Nanobody design against a polymerase nucleotidyl transferase domain

The surface covered by the binder combines helices, a short stretch of strand and neighboring loops, with aromatic and aliphatic side chains lying among charged ones. It belongs to a polymerase nucleotidyl transferase domain-containing protein from the PVC group of bacteria, and the sequence used here may be just one domain of that protein.

Target sequence: MACEQAAAVYGESAMRLEELKKHTKRLCEEQHVRRLDLFGSRARHDARKGSDYDFVAEFEQLAPEEFGRYYFDLLHGLEDMLHAPVDLLTYEGIRKPALRENIERQRVKIYERQD

Starting nanobody: QVQLQESGGGLVQAGGSLRLSCAASGTISSLYFVGWYRQAPGKERELVAGIASDGSTDYADSVKSRFTISRDNAKNTVYLQMNSLKPEDTAVYYCAAVDISSPHGAYWGQGTQVTVSS

Structure prediction before any mutation:
């Protein structure tokens, strides 16, 4: 009972995170993402039902018009995959040091391109 | 915060033209990209055209040479001129913008229907 219960908890959590990483890999490659991190209540494991997913991304060096295309395609791809609202930030766009520090403290790496 | 309002959609015969407008309201201090997306029933949403803050543009291959995106910064408005319309262009057209200085990152309009009849 305890062994089965523990395996279900860890297995399910690890599988959900690993499932998220697996499903986002192709999307990130297609959208020229260098790094994608989860933060917020989903990363802290204190999300309520219906909570948004909060991501922060770094894209490859892109021409400005390419950035817009890949930004929105990533956003919609994540929303479609998760069936939930997504807030997508970029590291370049974060201006407030307190927000950046908070994100860096809690972030969980989802994808990072291997160079 | 920024709100986006599309206008200019409607019913038009094939070969005709329409001009869509995306007017931004609220505070727009640094929009880096504004784009038009479209979604037809049963199809995935696709980028139609985009314009960056430096004036550079991007177009889907299916609309290149027929559609032109432009921006009037004084009016906080982006336009999509659609010429030589085809029934395949029928979709809901959405304006979207990125302001990477905002924690939200993105803004969307409500959409405007474009219907091209044969």
């Amino acid at each position: 009972m305890a062994c089965e219960q523990a395996a279900a908890v860890y297995g399910e959590s690890a599988m959900r995170l690993e499932e998220l990483k697996k499903h986002t890999k192709r999307l990130c490659e297609e959208q020229h993402v260098r790094r994608l991190d989860l933060f917020g209540s989903r990363a802290r494991h204190d999300a309520r039902k219906g909570s948004d997913y909060d991501f922060v991304a770094e894209f490859e060096q892109l021409a400005p018009e390419e950035f817009g295309r890949y930004y929105f395609d990533l956003l919609h791809g994540l929303e479609d995959m998760l069936h939930a609202p997504v807030d997508l930030l970029t590291y370049e766009g974060i201006r407030k040091p307190a927000l950046r520090e908070n994100i860096e403290r809690q972030r969980v790496k989802i994808y990072e391109r291997q160079d | 915060q920024v709100q986006l309002q599309e206008s200019g959609g409607g019913l038009v015969q094939a070969g005709g033209s329409l001009r869509l407008s995306c007017a931004a309201s609220g505070t727009i201090s640094s929009l880096y990209f504004v784009g038009w997306y479209r979604q037809a029933p049963g199809k995935e949403r696709e980028l139609v055209a985009g314009i960056a803050s430096d004036g550079s543009t991007d177009y889907a291959d299916s609309v290149k040479s027929r559609f032109t995106i432009s921006r009037d910064n004084a009016k906080n408005t982006v336009y999509l001129q659609m010429n030589s319309l085809k029934p395949e262009d029928t979709a809901v057209y959405y304006c979207a913008a990125v302001d990477i200085s905002s924690p939200h990152g993105a803004y969307w309009g409500q959409g405007t229907q474009v219907t091209v009849s044969s």

All structures and binding effects here are computed, and only experiments could confirm them. Residues are numbered sequentially along each chain, without an antibody numbering scheme. Every substitution is in the nanobody, whose binding loops are CDR1, CDR2 and CDR3. Each round modifies the best design so far, beginning with the starting nanobody, for which no reliable binding position is predicted.

Round 1. Tyr32Phe in CDR1, Asp54Ile in CDR2 and Gly105Tyr in CDR3 together have a negative predicted effect. They remove a hydroxyl, replace a charge with a hydrophobic branch and add a ring at a flexible position. Neither version settles convincingly on the target, so contacts cannot explain the difference. The starting design is retained.

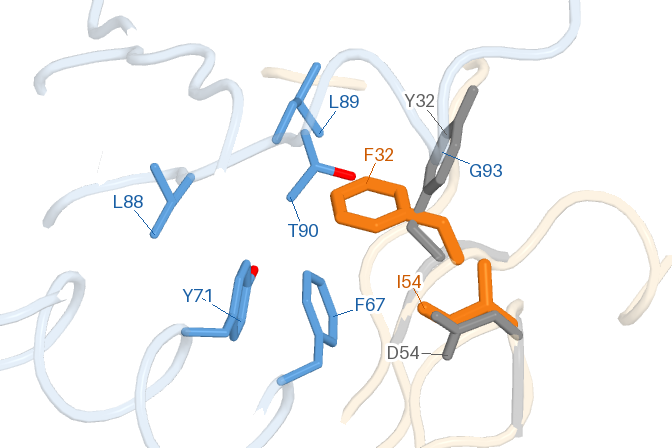
Tyr32Phe and Asp54Ile with target Phe67, Tyr71 and Leu88 to Thr90, the old binder laid onto the new pose; old side chains are gray, new ones orange and target residues blue. These views use one predicted model apiece and draw its polar contacts as dashes; the text goes by what most predictions agree on, which may be fewer bonds.

Round 2. Ala52Val and Asp54Tyr in CDR2, with Ala106Met in CDR3, are computed to be unfavorable. All three add bulk and nonpolar surface, but the nanobody's placement remains uncertain and there are no dependable contacts to interpret. None is kept.

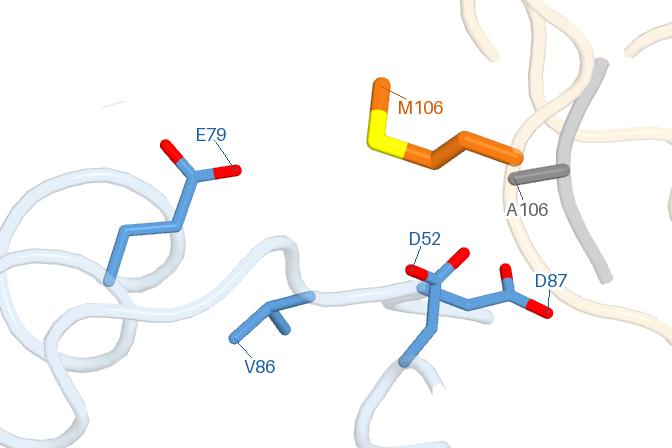
Ala106Met with target Asp52, Glu79, Val86 and Asp87, the old binder laid onto the new pose.

Round 3. Phe33Tyr in CDR1, Asp58Ile in CDR2 and Ile100Arg in CDR3 are predicted to stabilize the complex. A defined binding mode now appears along a target helix: Tyr33 lies against the target's Glu65, Gly68 and Phe72, Ile58 against Glu65 and Arg69, and Arg100 against Phe67. Glycine leaves room on a helix for an incoming ring, and removing Asp58 may avoid repulsion from Glu65. The credit cannot be divided, and all three are carried forward.

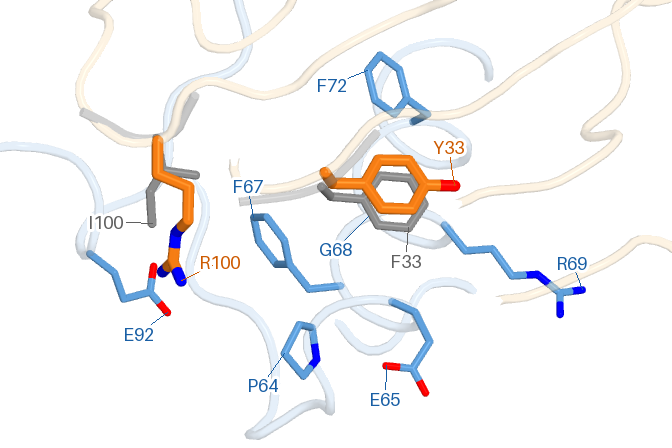
Phe33Tyr and Ile100Arg with target Glu65, Phe67, Gly68, Phe72 and Glu92.

Round 4. For Ala52Ser and Ile58Leu in CDR2 plus Arg100Ser in CDR3, the predicted effect is negative. Previously Ala52 rested on the target's Pro64 and Glu65, Ile58 on Glu65 and Arg69, and Arg100 on Phe67; the variant can no longer be placed reliably. Serine lacks arginine's reach, although the added hydroxyl at 52 or the shifted branch at 58 could also matter. The round 3 design stays.

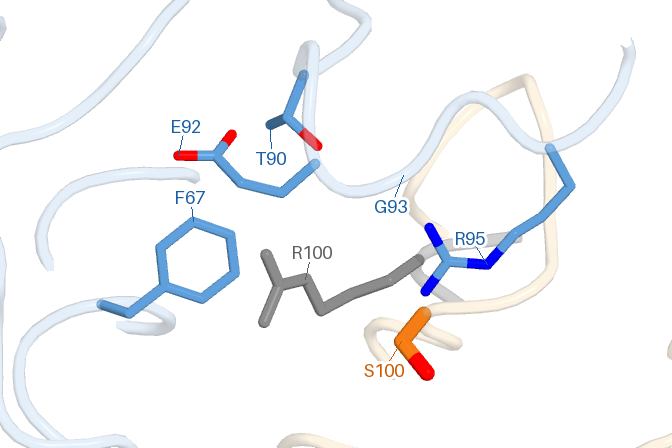
Arg100Ser with target Phe67, Thr90, Glu92 and Arg95.

Round 5. Pro103Glu, alone in CDR3, is computed to be favorable. Proline only grazed the target's Leu89, whereas glutamate lies against Ile94, Lys96 and Leu99 and hydrogen-bonds to the backbone of Arg95 and Lys96. A carboxylate is a good acceptor for exposed backbone NH groups, which probably explains its fit to this positively charged loop. Glu103 joins the best design so far.

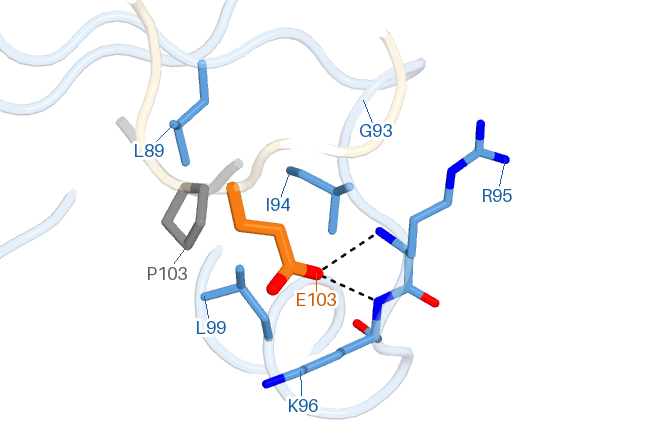
Pro103Glu with target Leu89, Ile94, Arg95, Lys96 and Leu99.

Round 6. Leu31Asp in CDR1 and Ser101Tyr in CDR3 have a positive predicted effect. Position 31 makes no lasting target contact in either form. Ser101 only brushed the target's Gly93 and Arg95, while Tyr101 packs against Glu92 and Arg95, whose long side chains offer a ring some surface. The binder's Arg100 also gains a backbone hydrogen bond to target Thr90, though Tyr32 leaves target Pro64 and Phe67. Tyrosine is the more visible contributor, but its effect is not isolated. Both substitutions are kept.

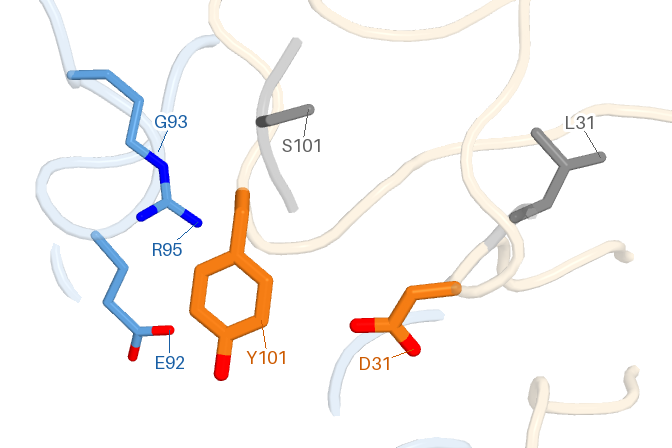
Ser101Tyr and Leu31Asp with target Glu92, Gly93 and Arg95.

Round 7. Tyr101Arg and Ala106Ile, both in CDR3, are predicted to destabilize the complex strongly. Arg101 loses the target's Glu92 and remains against the like-charged Arg95. Ala106 sat on target Tyr71 and Phe72, with a backbone hydrogen bond to Tyr71; isoleucine only skims these rings and Leu75. The Arg100 bond to Thr90 disappears, and framework Trp108 leaves target Phe72 and His76, suggesting that the added bulk may prop the surfaces apart. The round 6 design stays.

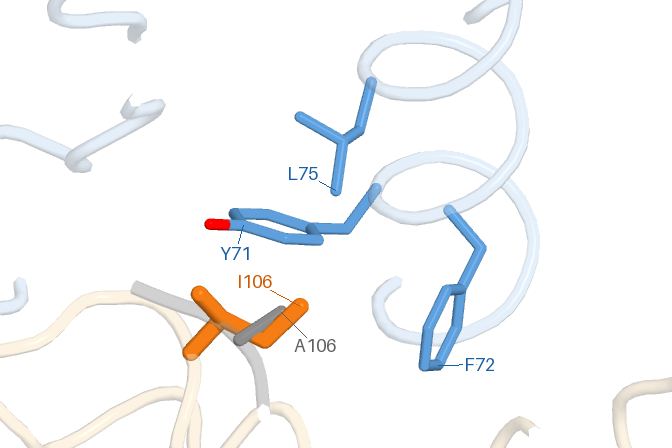
Ala106Ile with target Tyr71, Phe72 and Leu75.

Round 8. Tyr33Ser in CDR1 with Tyr101Leu in CDR3 is computed to be highly unfavorable. Where Tyr33 covered the target's Glu65, Gly68 and Phe72, serine makes only glancing contact with Pro64 and Gly68. Leu101 keeps target Glu92 but not Arg95, and Arg100 loses its bond to Thr90. Both replacements cover less surface than the rings did, a likely cause, and both are discarded.

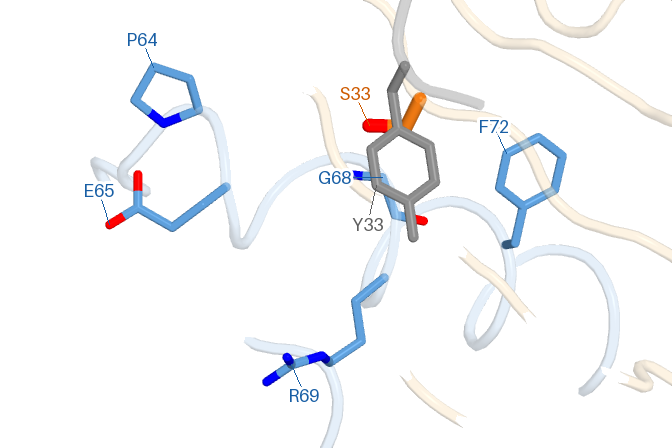
Tyr33Ser with target Pro64, Glu65, Gly68 and Phe72.

Round 9. With Tyr33Glu in CDR1 and Gly105Val in CDR3, the predicted effect is strongly negative. No trustworthy binding mode remains. Glutamate would put a negative charge where the ring lay against the target's Glu65, and valine may crowd the spot where Gly105 lightly met target Tyr71, Leu88 and Leu89. Either could be responsible, and neither is adopted.

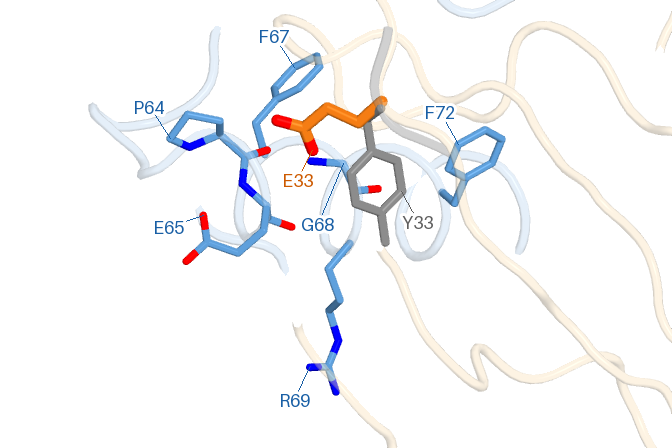
Tyr33Glu with target Glu65, Gly68 and Phe72, the variant laid onto the earlier design's pose.

Round 10. Asp99Glu, Tyr101Ile and Ala106Leu, all in CDR3, are predicted to destabilize the complex greatly. Position 99 has no persistent target contact with either acid. Ile101 retains the target's Arg95 but loses Glu92. Leu106 packs on target Tyr71 and Phe72 and reaches Leu75, yet the backbone hydrogen bonds from position 106 to Tyr71 and from Arg100 to Thr90 are gone. Extra hydrophobic contact apparently does not make up for these losses. The best design so far is unchanged.

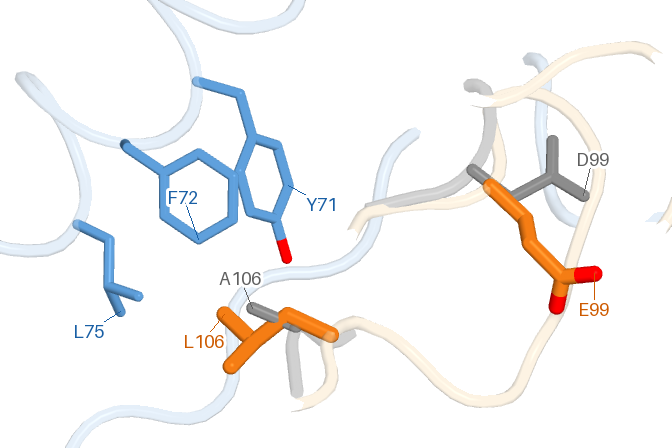
Ala106Leu and Asp99Glu with target Tyr71, Phe72 and Leu75.

Round 11. Tyr33Asp in CDR1 and Arg100Val in CDR3 have a large negative predicted effect. In the best design so far, Arg100 packs on the target's Phe67 and Glu92, forms a salt bridge with Glu92 and bonds to Thr90 through the backbone. Valine cannot form a salt bridge, and Asp33 would replace a ring with an acid near target Glu65. The variant has no well-defined placement and is set aside.

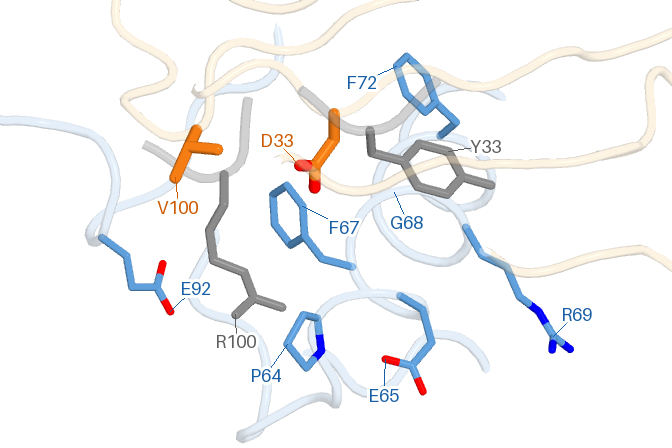
Arg100Val and Tyr33Asp with target Glu65, Phe67, Gly68, Phe72 and Glu92.

Round 12. Arg100Leu by itself, in CDR3, is computed to be unfavorable. Leucine still packs on the target's Phe67, but the Glu92 contact, its salt bridge and the backbone bond to Thr90 all vanish. This single change suggests that arginine does two jobs, supplying a hydrocarbon stem for packing and a charged tip for pairing. Arg100 stays.

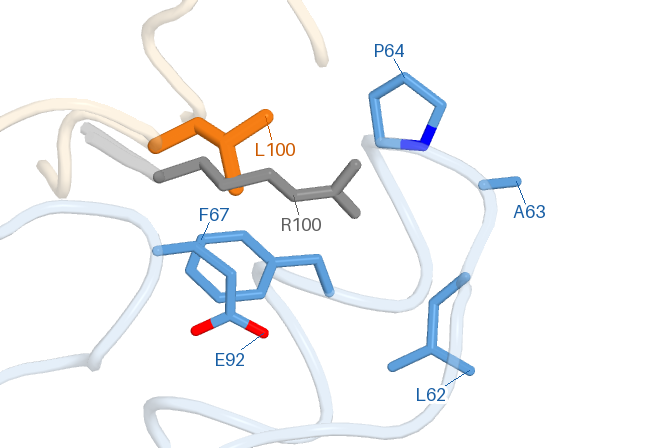
Arg100Leu with target Pro64, Phe67 and Glu92.

Round 13. Tyr101Ser and Glu103Pro, which restore two starting CDR3 residues, have an essentially neutral predicted effect. Ser101 only brushes the target's Glu92 and Gly93. Pro103 skims Leu89, Gly93 and Leu99 and lacks the hydrogen bonds to Arg95 and Lys96. The binder's Asp54 gains contact with target Pro64, but the contacts do not really explain why so little changes. This tempers the lessons of rounds 5 and 6: Tyr101 and Glu103 are retained, but they appear dispensable as a pair.

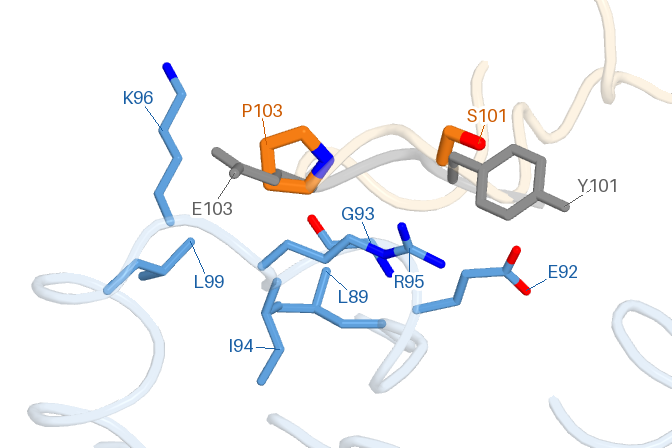
Glu103Pro and Tyr101Ser with target Leu89, Glu92, Gly93, Arg95 and Lys96.

Round 14. Tyr33Leu, alone in CDR1, is predicted to destabilize the complex severely. Leucine keeps the target's Gly68 but loses Glu65 and Phe72, and the salt bridge between binder Arg100 and target Glu92 breaks as well. Hydrophobicity alone seems insufficient here; the long, flat ring may help seat the whole nanobody. Tyr33 is retained.

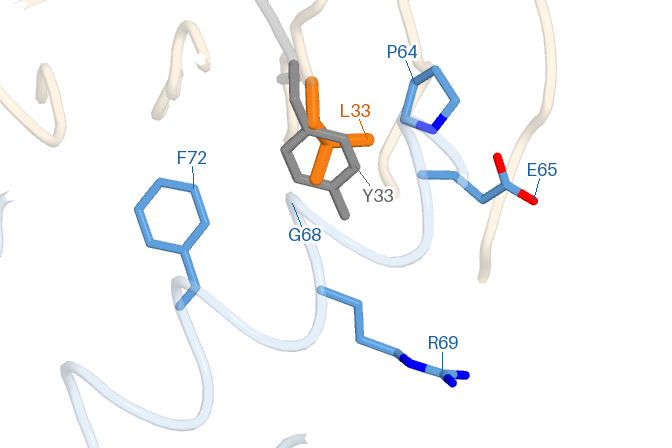
Tyr33Leu with target Glu65, Gly68, Arg69 and Phe72.

Round 15. Tyr33Glu in CDR1, now paired with Gly105Tyr in CDR3, is computed to be very unfavorable. The ring's contacts with the target's Glu65, Gly68 and Phe72 and the glycine's light touch on Tyr71, Leu88 and Leu89 give way to an uncertain placement. Every variant with an acid at 33 has behaved this way, consistent with repulsion from Glu65, though each carried another substitution. Neither change is kept.

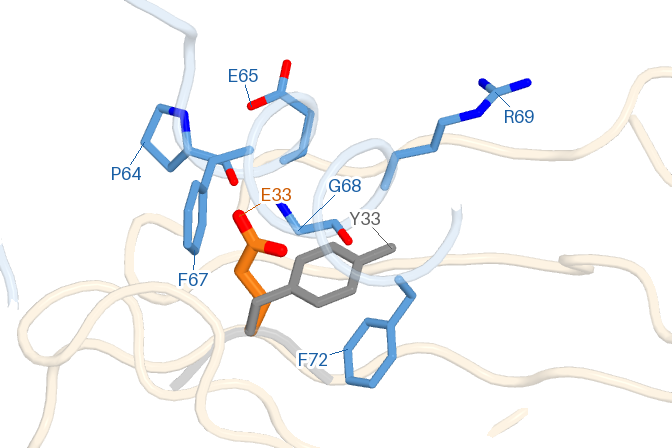
Tyr33Glu with target Glu65, Gly68 and Phe72, the variant laid onto the earlier design's pose.

Round 16. For Ser56Met in CDR2 and Ala96Tyr at the base of CDR3, the predicted effect is sharply negative. Methionine loses the contact serine made with the target's Glu65. Tyr96 touches target Phe72 as alanine did, but the binder's Val98 and Ala106 lose that ring, and framework Tyr37 loses target His76. One large side chain may be displacing several well-fitted neighbors. The round 6 design stays.

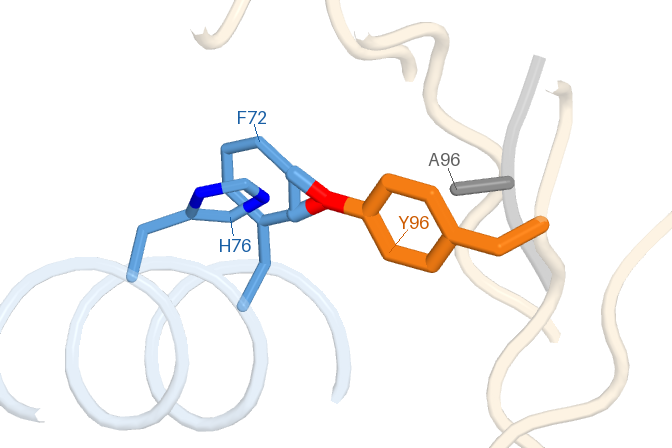
Ala96Tyr with target Phe72 and His76.

Round 17. Tyr33Asn, alone in CDR1, has a strongly negative predicted effect. Like leucine, asparagine holds only the target's Gly68. The losses spread: binder Tyr37 leaves target His76, Ala52 leaves Pro64 and Ser56 leaves Glu65. Since a polar and a nonpolar replacement both fall short, tyrosine's size and shape probably matter more than polarity alone. The substitution is dropped.

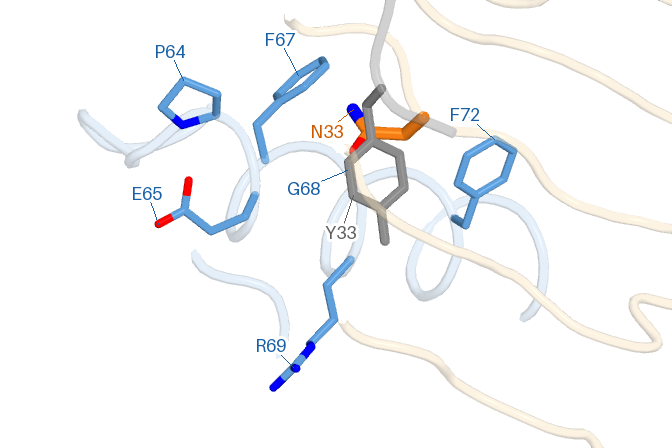
Tyr33Asn with target Pro64, Glu65, Gly68 and Phe72.

Round 18. Ala52Pro in CDR2 and Gly105Thr in CDR3 are computed to be highly unfavorable. Thr105 turns a marginal contact into packing on the target's Tyr71, with hydrogen bonds to Tyr71 and the Leu88 backbone, and framework Glu44 reaches target Asp80. However, Pro52 keeps Glu65 but loses Pro64, the binder's Tyr33 and Ser56 both leave Glu65, and Arg100 no longer packs on Glu92. The local gains seem to come with poorer seating overall, and neither substitution is kept.

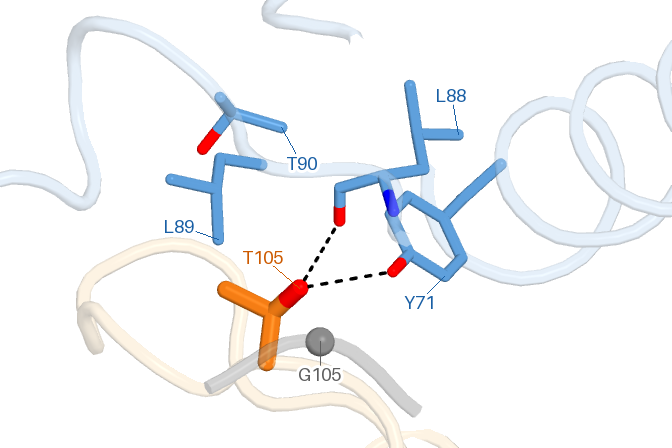
Gly105Thr with target Tyr71, Leu88, Leu89 and Thr90.

The best design overall is that of round 6, carrying Leu31Asp, Phe33Tyr, Asp58Ile, Ile100Arg, Ser101Tyr and Pro103Glu. Its predicted binding is far more favorable than that of the start, although confidence in the modelled interface is only moderate.

Final nanobody: QVQLQESGGGLVQAGGSLRLSCAASGTISSDYYVGWYRQAPGKERELVAGIASDGSTIYADSVKSRFTISRDNAKNTVYLQMNSLKPEDTAVYYCAAVDRYSEHGAYWGQGTQVTVSS

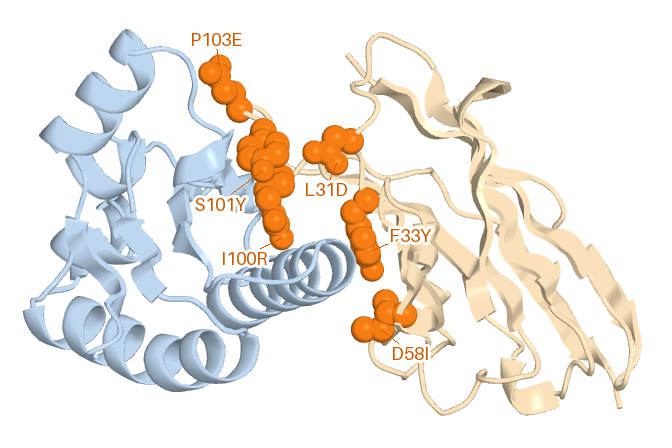
The whole final complex, with the target pale blue, the binder pale orange and side chains that differ from the start shown as orange spheres.

The predictions favor a binder that fits closely along the target helix from Pro64 to His76. The clearest preferences are tyrosine at binder position 33, spanning target Glu65, Gly68 and Phe72, and arginine at 100, packing on Phe67 and pairing with Glu92. Around the target's Tyr71, Phe72 and His76, the model places the binder's compact Ala96, Val98 and Ala106, supported by framework Tyr37, Arg45 and Trp108. Small Ala52 and Ser56 meet the start of the helix, and hydrophobic Ile58 rests on target Arg69. On the target's Glu92 to Leu99 stretch, the predictions favor a ring at binder position 101 and a carboxylate at 103, with less certainty because reverting both changes little.

The predictions argue against smaller or acidic residues at 33 and against removing the positive charge at 100. They also discourage bulk at 52, 56, 96, 105 and 106, although those positions were changed only alongside others. The binder's Asp54 remains close to the like-charged target Glu65, but the replacements tried there came before any reliable binding mode and leave that position unresolved. Throughout, the predictions favor preserving the existing packing and backbone hydrogen bonds over adding a contact that disturbs them.